Q: The target is a DUF503 domain-containing protein from Sporosarcina: MIVFAEFSFIIPMAASLKDKRAVLRRMIDRVKNGYNVSISELDHQNLWQRTTLGVAAVASSTEAAEREIRRVQKFLESNPEWQMTEVQIDYVR

The starting nanobody, numbered sequentially along its chain, is: QVQLVESGGGLVQAGGSLTLSCVASGRTLFFLYMGWFRQAPGKEREFVAAISWSVGDTNYADSVKGRFTISRDDAKNTVYLQMNSLKPEETAVYYCAASTTGYDIDDPSQYKYWGQGTQVTVSS

Structure prediction before any mutation:
């Protein structure tokens, strides 16, 4: 079963693409190291203060995939350097 | 199916306290905010308080700051509204709501899911 989430953010303190990329690299690496998901930036690559991350979980049940995505969401929301502004969820399988 | 069910309403004297609860069930894992709104007879639904899902950031209407406290129990999928020093003008139906967006959290149009409401009556 596959659950796909899109998480959108603003990064109000970013003053450059370098600032944004530092936040993204650190957070993406922590997700890759701490969770059983695939993660990538999907949109706003050239904007300083916005990003959308895509996160996909594969598990034996929909409920297990949902739990992993929810764990990632809680982790991402806990970062004070950004504000999550939208969550979209797709049940791919 | 998401369901929000409020409880804890009732009759209380002015200056008294009540705690409202809202239990969320169904596919509730992906909310960004949960909030409380209230509607007095003949008035539009107005914002009371909201809390973020994971960080616990709180926002309050100016009229309730310092008297009301919103909190959340993640393990129980429950949001609480502690109401202290209640005033007669706070008599209303109180509604729990949930949103998947983080914009304009004081705007009822941003909330996709709503409970049925619980009556709070504050007598003088």
């Amino acid at each position: 079963m596959i659950v796909f989430a899109e998480f959108s953010f603003i990064i109000p303190m970013a003053a450059s693409l370098k600032d944004k990329r530092a936040v993204l690299r650190r957070m993406i690496d922590r997700v890759k190291n701490g969770y059983n998901v695939s993660i990538s930036e999907l949109d706003h690559q050239n904007l300083w203060q916005r990003t959308t991350l895509g996160v996909a979980a594969v598990a034996s049940s929909t409920e297990a995939a949902e739990r992993e995505i929810r764990r990632v969401q809680k982790f991402l929301e806990s970062n004070p350097e950004w504000q999550m502004t939208e969550v979209q969820i797709d049940y791919v399988r | 199916q998401v369901q929000l069910v409020e409880s804890g309403g009732g009759l209380v004297q002015a200056g008294g306290s009540l705690t409202l609860s809202c239990v969320a069930s169904g596919r509730t894992l992906f909310f960004l905010y949960m909030g409380w709104f209230r509607q007095a007879p003949g008035k539009e639904r107005e914002f009371v308080a909201a809390i973020s899902w994971s960080v616990g950031d709180t926002n309050y209407a100016d009229s309730v700051k310092g008297r009301f406290t919103i909190s959340r129990d993640d393990a129980k999928n429950t949001v609480y509204l502690q109401m202290n020093s209640l005033k007669p003008e706070e008599t209303a139906v109180y509604y729990c709501a949930a949103s998947t967006t983080g914009y304009d959290i004081d705007d009822p149009s941003q909330y996709k899911y709503w409970g049925q409401g619980t009556q709070v009556t504050v007598s003088s």

A: All structures and binding effects here are computed, not measured, and may be mistaken.

Q: Binder Leu29, in CDR1, has no reliable contacts, since the starting design's placement is uncertain. Is binding better after Leu29 to Phe, or not?

A: It is predicted to be worse. Placement remains uncertain, so contacts offer no explanation. The starting design stays as the reference, the best so far, on which each variant is built.

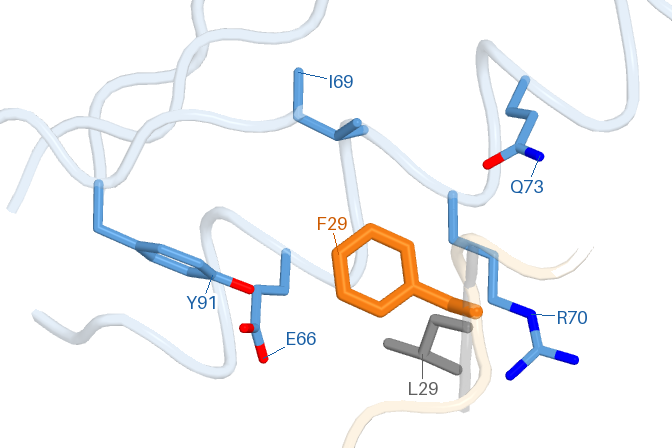
Leu29 to Phe, with the old side chain gray, the new one orange, and target Glu66, Ile69, Arg70, Gln73 and Tyr91 blue. The close-ups each come from a single predicted structure, whose polar contacts are dashed; the text counts only contacts that most of the models share.

Q: Any binding penalty from Leu29 to Ser together with Gly102 to Ile in CDR3? Neither old residue has a defined partner.

A: Yes, a predicted penalty. This variant also lacks a dependable pose, and neither edit can be singled out.

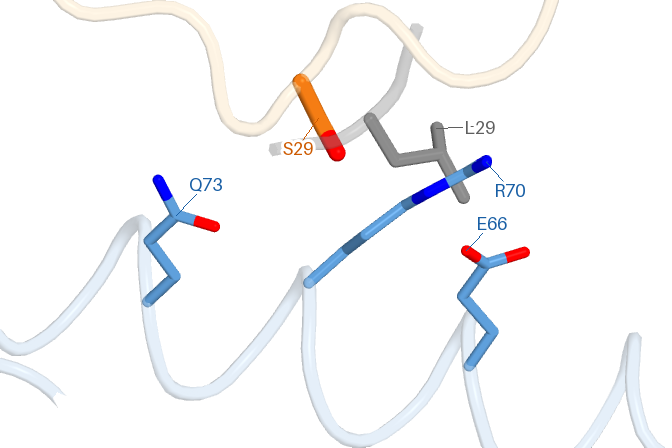
Leu29 to Ser, with target Glu66, Arg70 and Gln73.

Q: The contacts of Tyr33 in CDR1 are also unknown. Does Tyr33 to Asp make the binder stick better?

A: No, modelled binding gets worse. An aromatic ring gives way to a small acid, but without a trustworthy pose the cause is unclear.

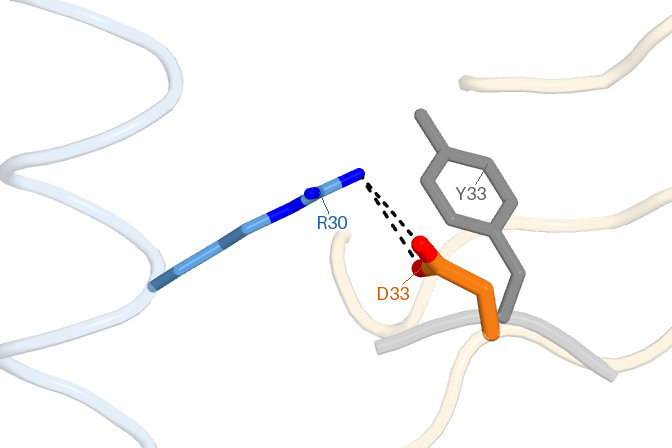
Tyr33 to Asp, with target Arg30 and the old binder laid onto the new pose.

Q: Suppose Phe30 in CDR1, likewise without clear partners, changes to Leu. Would that be an upgrade?

A: No, more of a wash in the predictions, so the reference stays. The binder does settle, with Leu30 against target Phe7, Ile69, Gln73, Val87 and Ile89, a largely nonpolar patch that plausibly suits leucine.

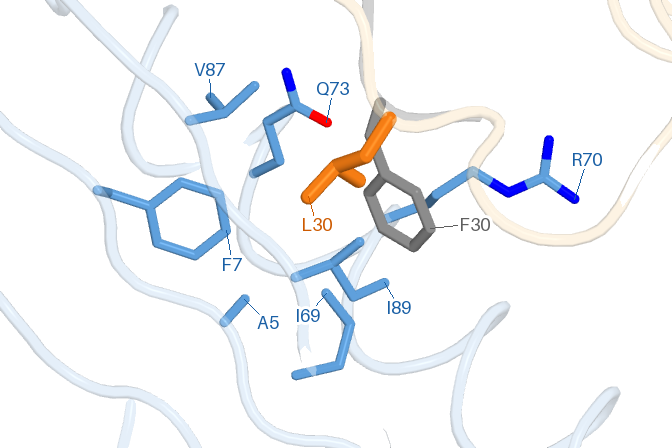
Phe30 to Leu, with target Ala5, Phe7, Ile69, Arg70, Gln73, Val87 and Ile89.

Q: Does Leu32 to Ile, at another CDR1 position with undefined contacts, undermine the reference?

A: No, it improves predicted binding and becomes the reference. Ile32 rests on target strand residues Met84, Glu86 and Val87. Isoleucine branches next to the backbone, which may hold the loop in a shape that fits this strand.

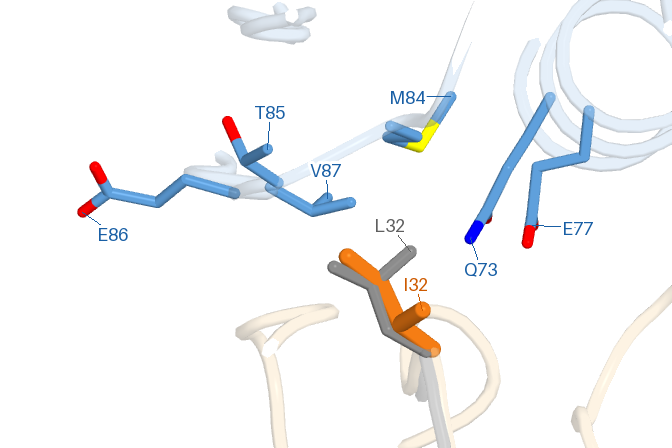
Leu32 to Ile, with target Gln73, Glu77, Met84, Thr85, Glu86 and Val87.

Q: Binder Leu29 now makes a backbone hydrogen bond to target Arg70. True or false: Leu29 to Phe strengthens binding here.

A: False; computed binding gets far weaker, and the binder no longer has a reliable placement. Phenylalanine has the same backbone, so that bond alone doesn't explain the loss.

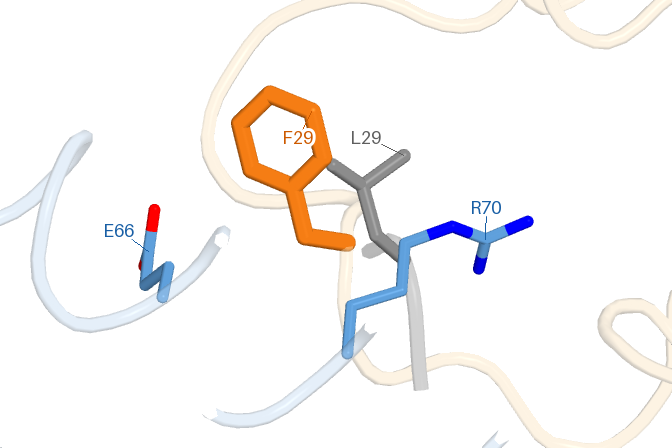
Leu29 to Phe, with target Glu66 and Arg70.

Q: Thr28 in CDR1 makes no lasting target contact. Is binding better after Thr28 to Gly?

A: Far better, the predictions say, and this becomes the reference. The Gly28 backbone hydrogen-bonds to target Glu66 and Tyr91. Losing the side chain probably lets the loop bend and approach closely enough to reach them.

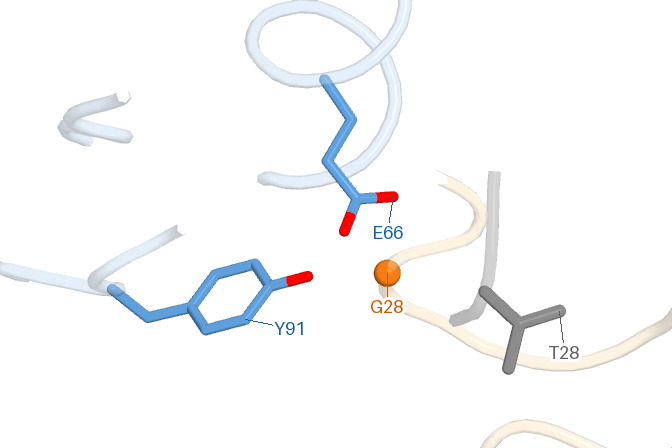
Thr28 to Gly, with target Glu66 and Tyr91.

Q: Besides those Gly28 bonds, Ser54 in CDR2 touches target Lys74 and hydrogen-bonds to Glu77. In CDR3, Thr101 grazes target Thr85 and Glu86, and Tyr103 leans on Thr85. Any penalty from combining Gly28 to Ser, Ser54 to Asn, Thr101 to Glu and Tyr103 to Phe?

A: Yes, a large predicted penalty, and the pose becomes uncertain. Ser28 might obstruct the close approach, or Glu101 might repel target Glu86, but neither effect is isolated.

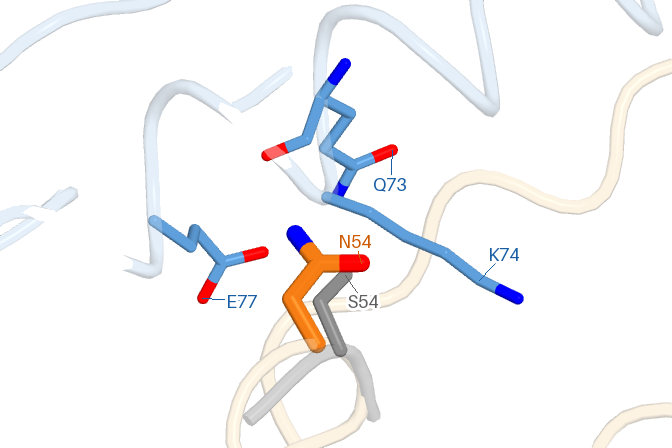
Ser54 to Asn, with target Gln73, Lys74 and Glu77 and the variant laid onto the earlier design's pose.

Q: Binder Phe31 hydrogen-bonds through its backbone to target Gln73. In CDR2, Ser52 has no steady partner and Val55 meets target Glu77, while binder Thr101 skims Thr85 and Glu86. Do Phe31 to Pro, Ser52 to His, Val55 to Leu and Thr101 to Val together make the binder stick better?

A: Yes, modelled binding improves, and all four carry forward. Pro31 keeps the backbone bond, and His52 both touches and hydrogen-bonds to target Glu77. Leu55 only brushes target Glu77 and Ser78, as Val101 does Thr85 and Glu86. The histidine bond or a proline-stiffened loop may help, but the gain belongs to the set.

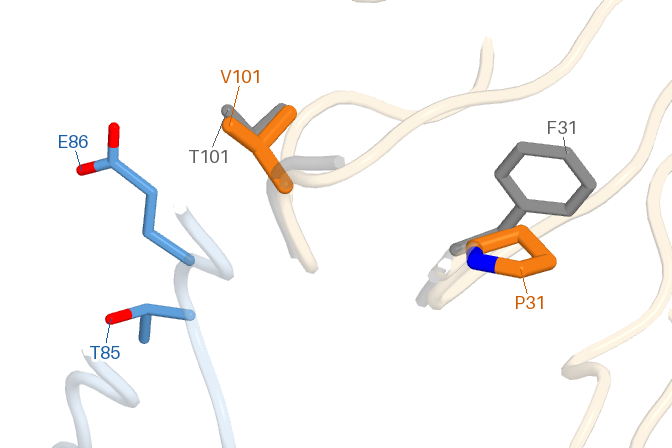
Phe31 to Pro and Thr101 to Val, with target Thr85 and Glu86.

Q: Suppose binder Ile32, lying against target Met84, Glu86 and Val87, goes back to Leu. Would that be an upgrade?

A: No, a steep predicted downgrade. Leu32 reaches the same residues plus Thr85, but binder Arg27 loses contact with target Glu66. Side-chain shape seems to matter more than reach, perhaps by positioning the rest of CDR1.

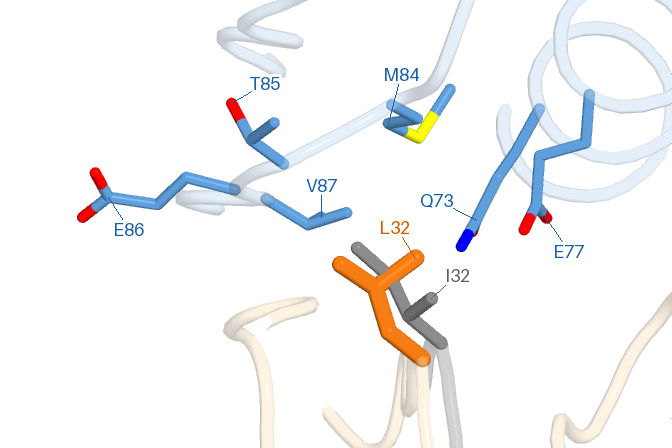
Ile32 to Leu, with target Gln73, Glu77, Met84, Thr85, Glu86 and Val87.

Q: Binder Gly102 hydrogen-bonds to target Thr85, backbone to backbone. Does Gly102 to Leu undermine what the reference does well?

A: Yes, predicted binding suffers. Leu102 keeps the bond and lies against target Gln83 and Thr85, and binder framework Asp74 gains a salt bridge to target Lys74. However, binder His52 and Ser54 lose their packing against target Glu77 and Lys74, respectively. The added bulk may shift CDR2.

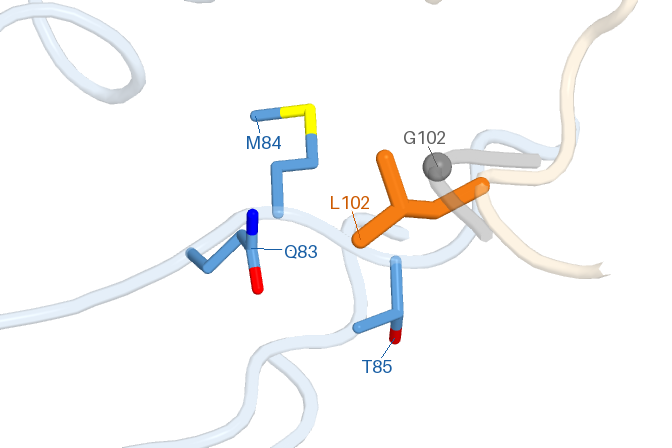
Gly102 to Leu, with target Gln83, Met84 and Thr85.

Q: Binder Pro31 has a backbone bond to target Gln73. True or false: Pro31 to Gly strengthens binding.

A: False; binding is expected to be far weaker, and no dependable pose emerges. Glycine may leave this stretch too flexible, since both phenylalanine and proline support the bond.

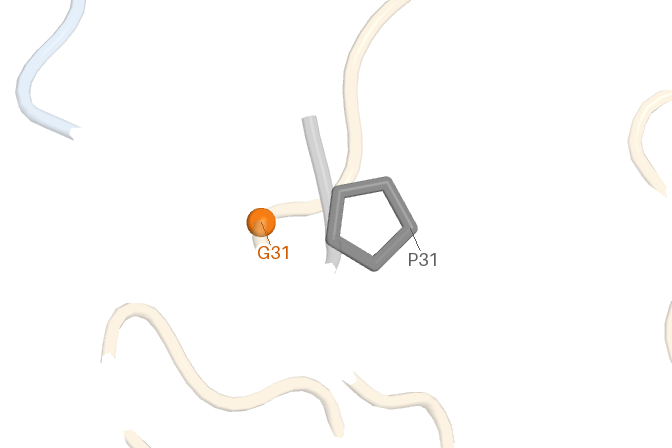
Pro31 to Gly, with no target residue close enough to be drawn.

Q: Returning to binder Gly102 and its backbone pairing with target Thr85, is binding better after Gly102 to Tyr?

A: No, it is computed to be worse. The pairing survives, and Tyr102 touches and hydrogen-bonds to target Gln83, so contacts don't explain the decline. Taken with the leucine variant, it suggests that this spot prefers glycine's small size or backbone freedom.

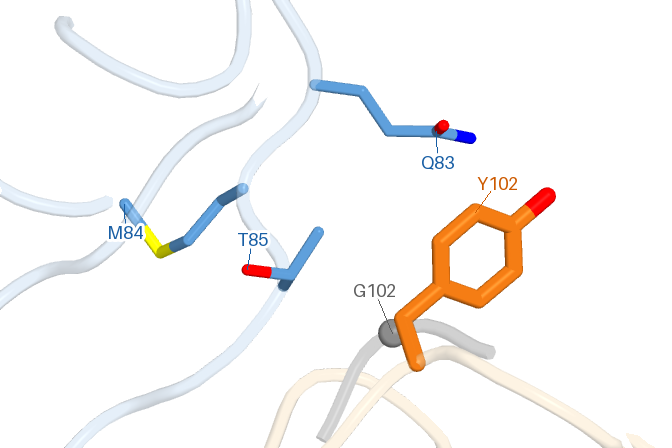
Gly102 to Tyr, with target Gln83, Met84 and Thr85.

Q: Binder His52 sits against target Glu77 and hydrogen-bonds to it. Any penalty from His52 to Arg?

A: None predicted, and no bonus either, so histidine stays. Despite its opposite charge, Arg52 hardly meets Glu77. Binder Leu55 settles against target Glu77 and Ser78, which may compensate.

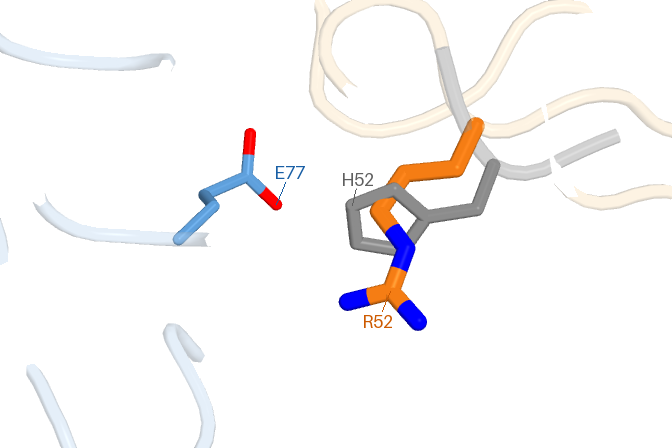
His52 to Arg, with target Glu77.

Q: In CDR1, Arg27 contacts target Thr62, Glu66 and Tyr91, Pro31 bonds to target Gln73, and Ile32 covers target Met84, Glu86 and Val87. Thr100 in CDR3 touches target Val87 and pairs with its backbone. Do Arg27 to Tyr, Pro31 to Ile, Ile32 to Leu and Thr100 to Ile make the binder stick better?

A: No, modelled binding gets much worse. Tyr27 misses target Glu66, Ile31 only grazes Gln73, and binder Ser54 loses its packing against target Lys74 and Glu77. Leu32 adds target Thr85, and Ile100 preserves the Val87 contacts. Leu32 is costly alone and probably contributes; the other edits can't be judged separately.

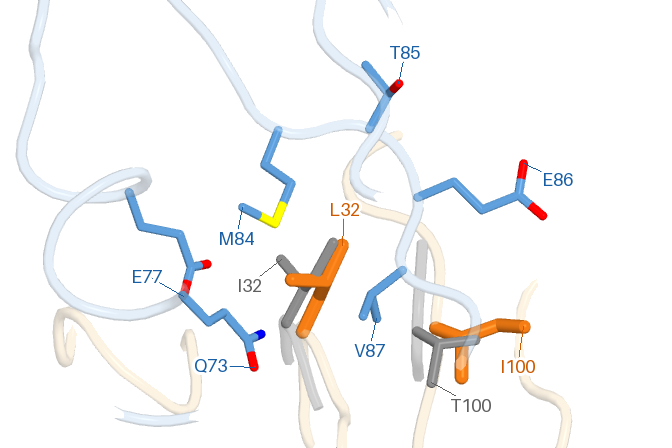
Ile32 to Leu and Thr100 to Ile, with target Gln73, Glu77, Met84, Thr85, Glu86 and Val87.

Q: Binder Phe30 nestles among target Glu66, Ile69, Arg70 and Ile89. Would Phe30 to Trp be an upgrade?

A: No, a large predicted downgrade. Trp30 keeps those partners and hydrogen-bonds to target Tyr91, but binder Arg27 and Gly28 lose their hold on target Glu66, and Pro31 loses its bond to Gln73. The larger ring probably displaces the surrounding loop.

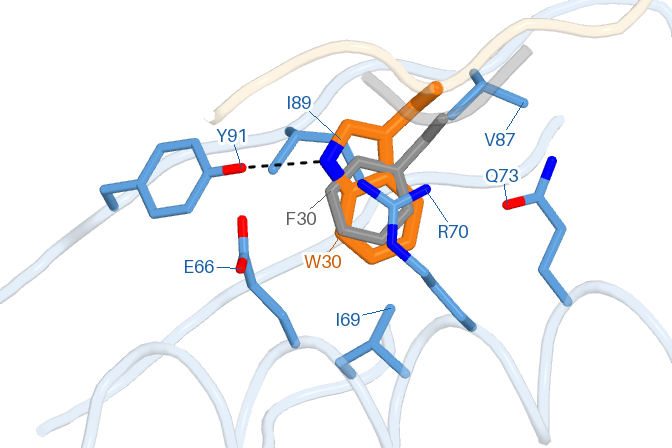
Phe30 to Trp, with target Glu66, Ile69, Arg70, Gln73, Val87, Ile89 and Tyr91.

Q: Binder Leu29 has its backbone bond to target Arg70, while Gln110 in CDR3 has no steady partner. Does Leu29 to Phe with Gln110 to Arg undermine the reference?

A: No, the pair improves predicted binding and becomes the reference. Phe29 keeps the bond, and Arg110 makes no lasting contact. Binder Asp74 gains a salt bridge to target Lys74, while binder Arg27 leaves Glu66. Phe29 alone is unfavorable in earlier designs, so the gain may depend on Arg110 or on the intervening edits.

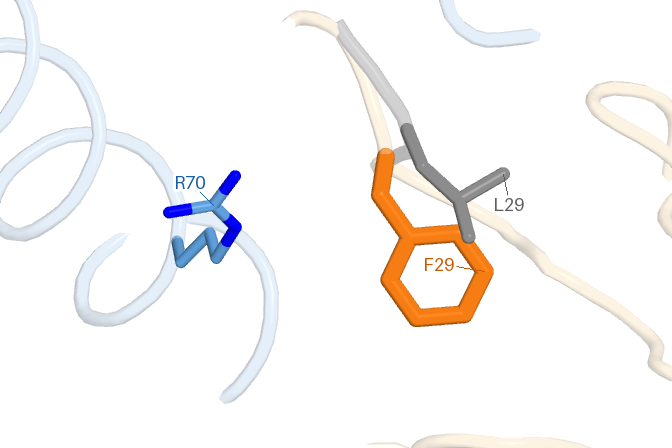
Leu29 to Phe, with target Arg70.

Q: Binder Phe30 still lies against target Glu66, Ile69, Arg70 and Ile89. True or false: Phe30 to Leu strengthens binding in this setting.

A: False; computed binding weakens. Leu30 touches target Phe7, Glu66, Arg70, Gln73, Val87 and Ile89, but not Ile69. New hydrogen bonds join the binder's Phe29 backbone to target Glu66, and binder Asn77 to target Arg70. The same edit is neutral in the starting design, so phenylalanine's fit may matter only once the loop is seated.

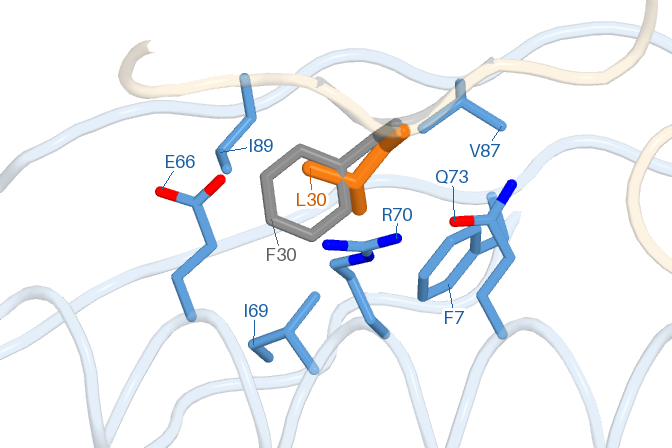
Phe30 to Leu, with target Phe7, Glu66, Ile69, Arg70, Gln73, Val87 and Ile89.

Q: Binder Ser54 rests on target Lys74 and Glu77, hydrogen-bonding to the latter. Is binding better after Ser54 to Pro, or not?

A: It is predicted to be far worse. Pro54 touches both residues and binder Leu55 settles onto target Ser78, but the hydrogen bond disappears. Proline has neither a hydroxyl nor a backbone NH to offer the glutamate, which likely explains the cost.

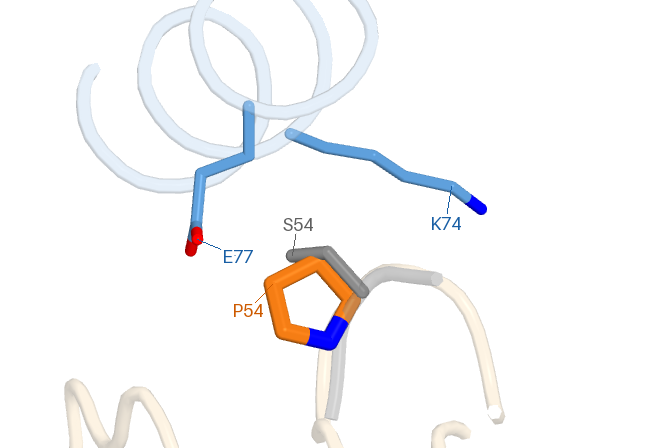
Ser54 to Pro, with target Lys74 and Glu77.

Q: Which design comes out best overall?

A: The one carrying Thr28 to Gly, Leu29 to Phe, Phe31 to Pro, Leu32 to Ile, Ser52 to His, Val55 to Leu, Thr101 to Val and Gln110 to Arg. Its interface is confidently modelled, and its predicted binding is far better than the starting design's.

Its sequence is: QVQLVESGGGLVQAGGSLTLSCVASGRGFFPIYMGWFRQAPGKEREFVAAIHWSLGDTNYADSVKGRFTISRDDAKNTVYLQMNSLKPEETAVYYCAASTVGYDIDDPSRYKYWGQGTQVTVSS

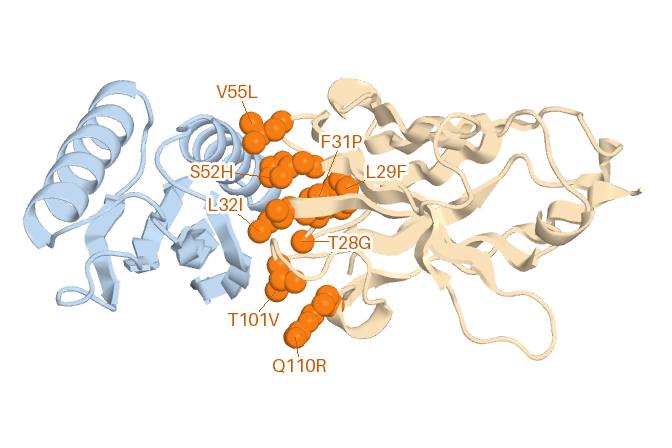
The final complex, with the target pale blue, the binder pale orange, and side chains that differ from the start as orange spheres.

Q: What does this target want from a binder?

A: The predictions favor a CDR1 fitted closely across the target's helix and strands. That means tiny Gly28 for backbone bonds to target Glu66 and Tyr91, aromatic Phe30 against target Ile69 and Ile89, and beta-branched Ile32 against target Met84 and Val87. Binder positions 29 and 31 bond to target Arg70 and Gln73 through their backbones, with proline preferred to glycine at 31.

In CDR2, they favor a hydrogen-bond donor such as Ser54 facing target Glu77, while position 52 accepts histidine or arginine. Framework Asp74 offers an opposite charge to target Lys74. In CDR3, Thr100 and Gly102 pair with the backbone of target Val87 and Thr85, and Tyr103 rests on Thr85.

The predictions disfavor tryptophan at binder position 30, glycine at 31, leucine at 32, proline at 54 and bulk at 102. An added contact is a poor guide by itself, especially when neighboring residues lose theirs.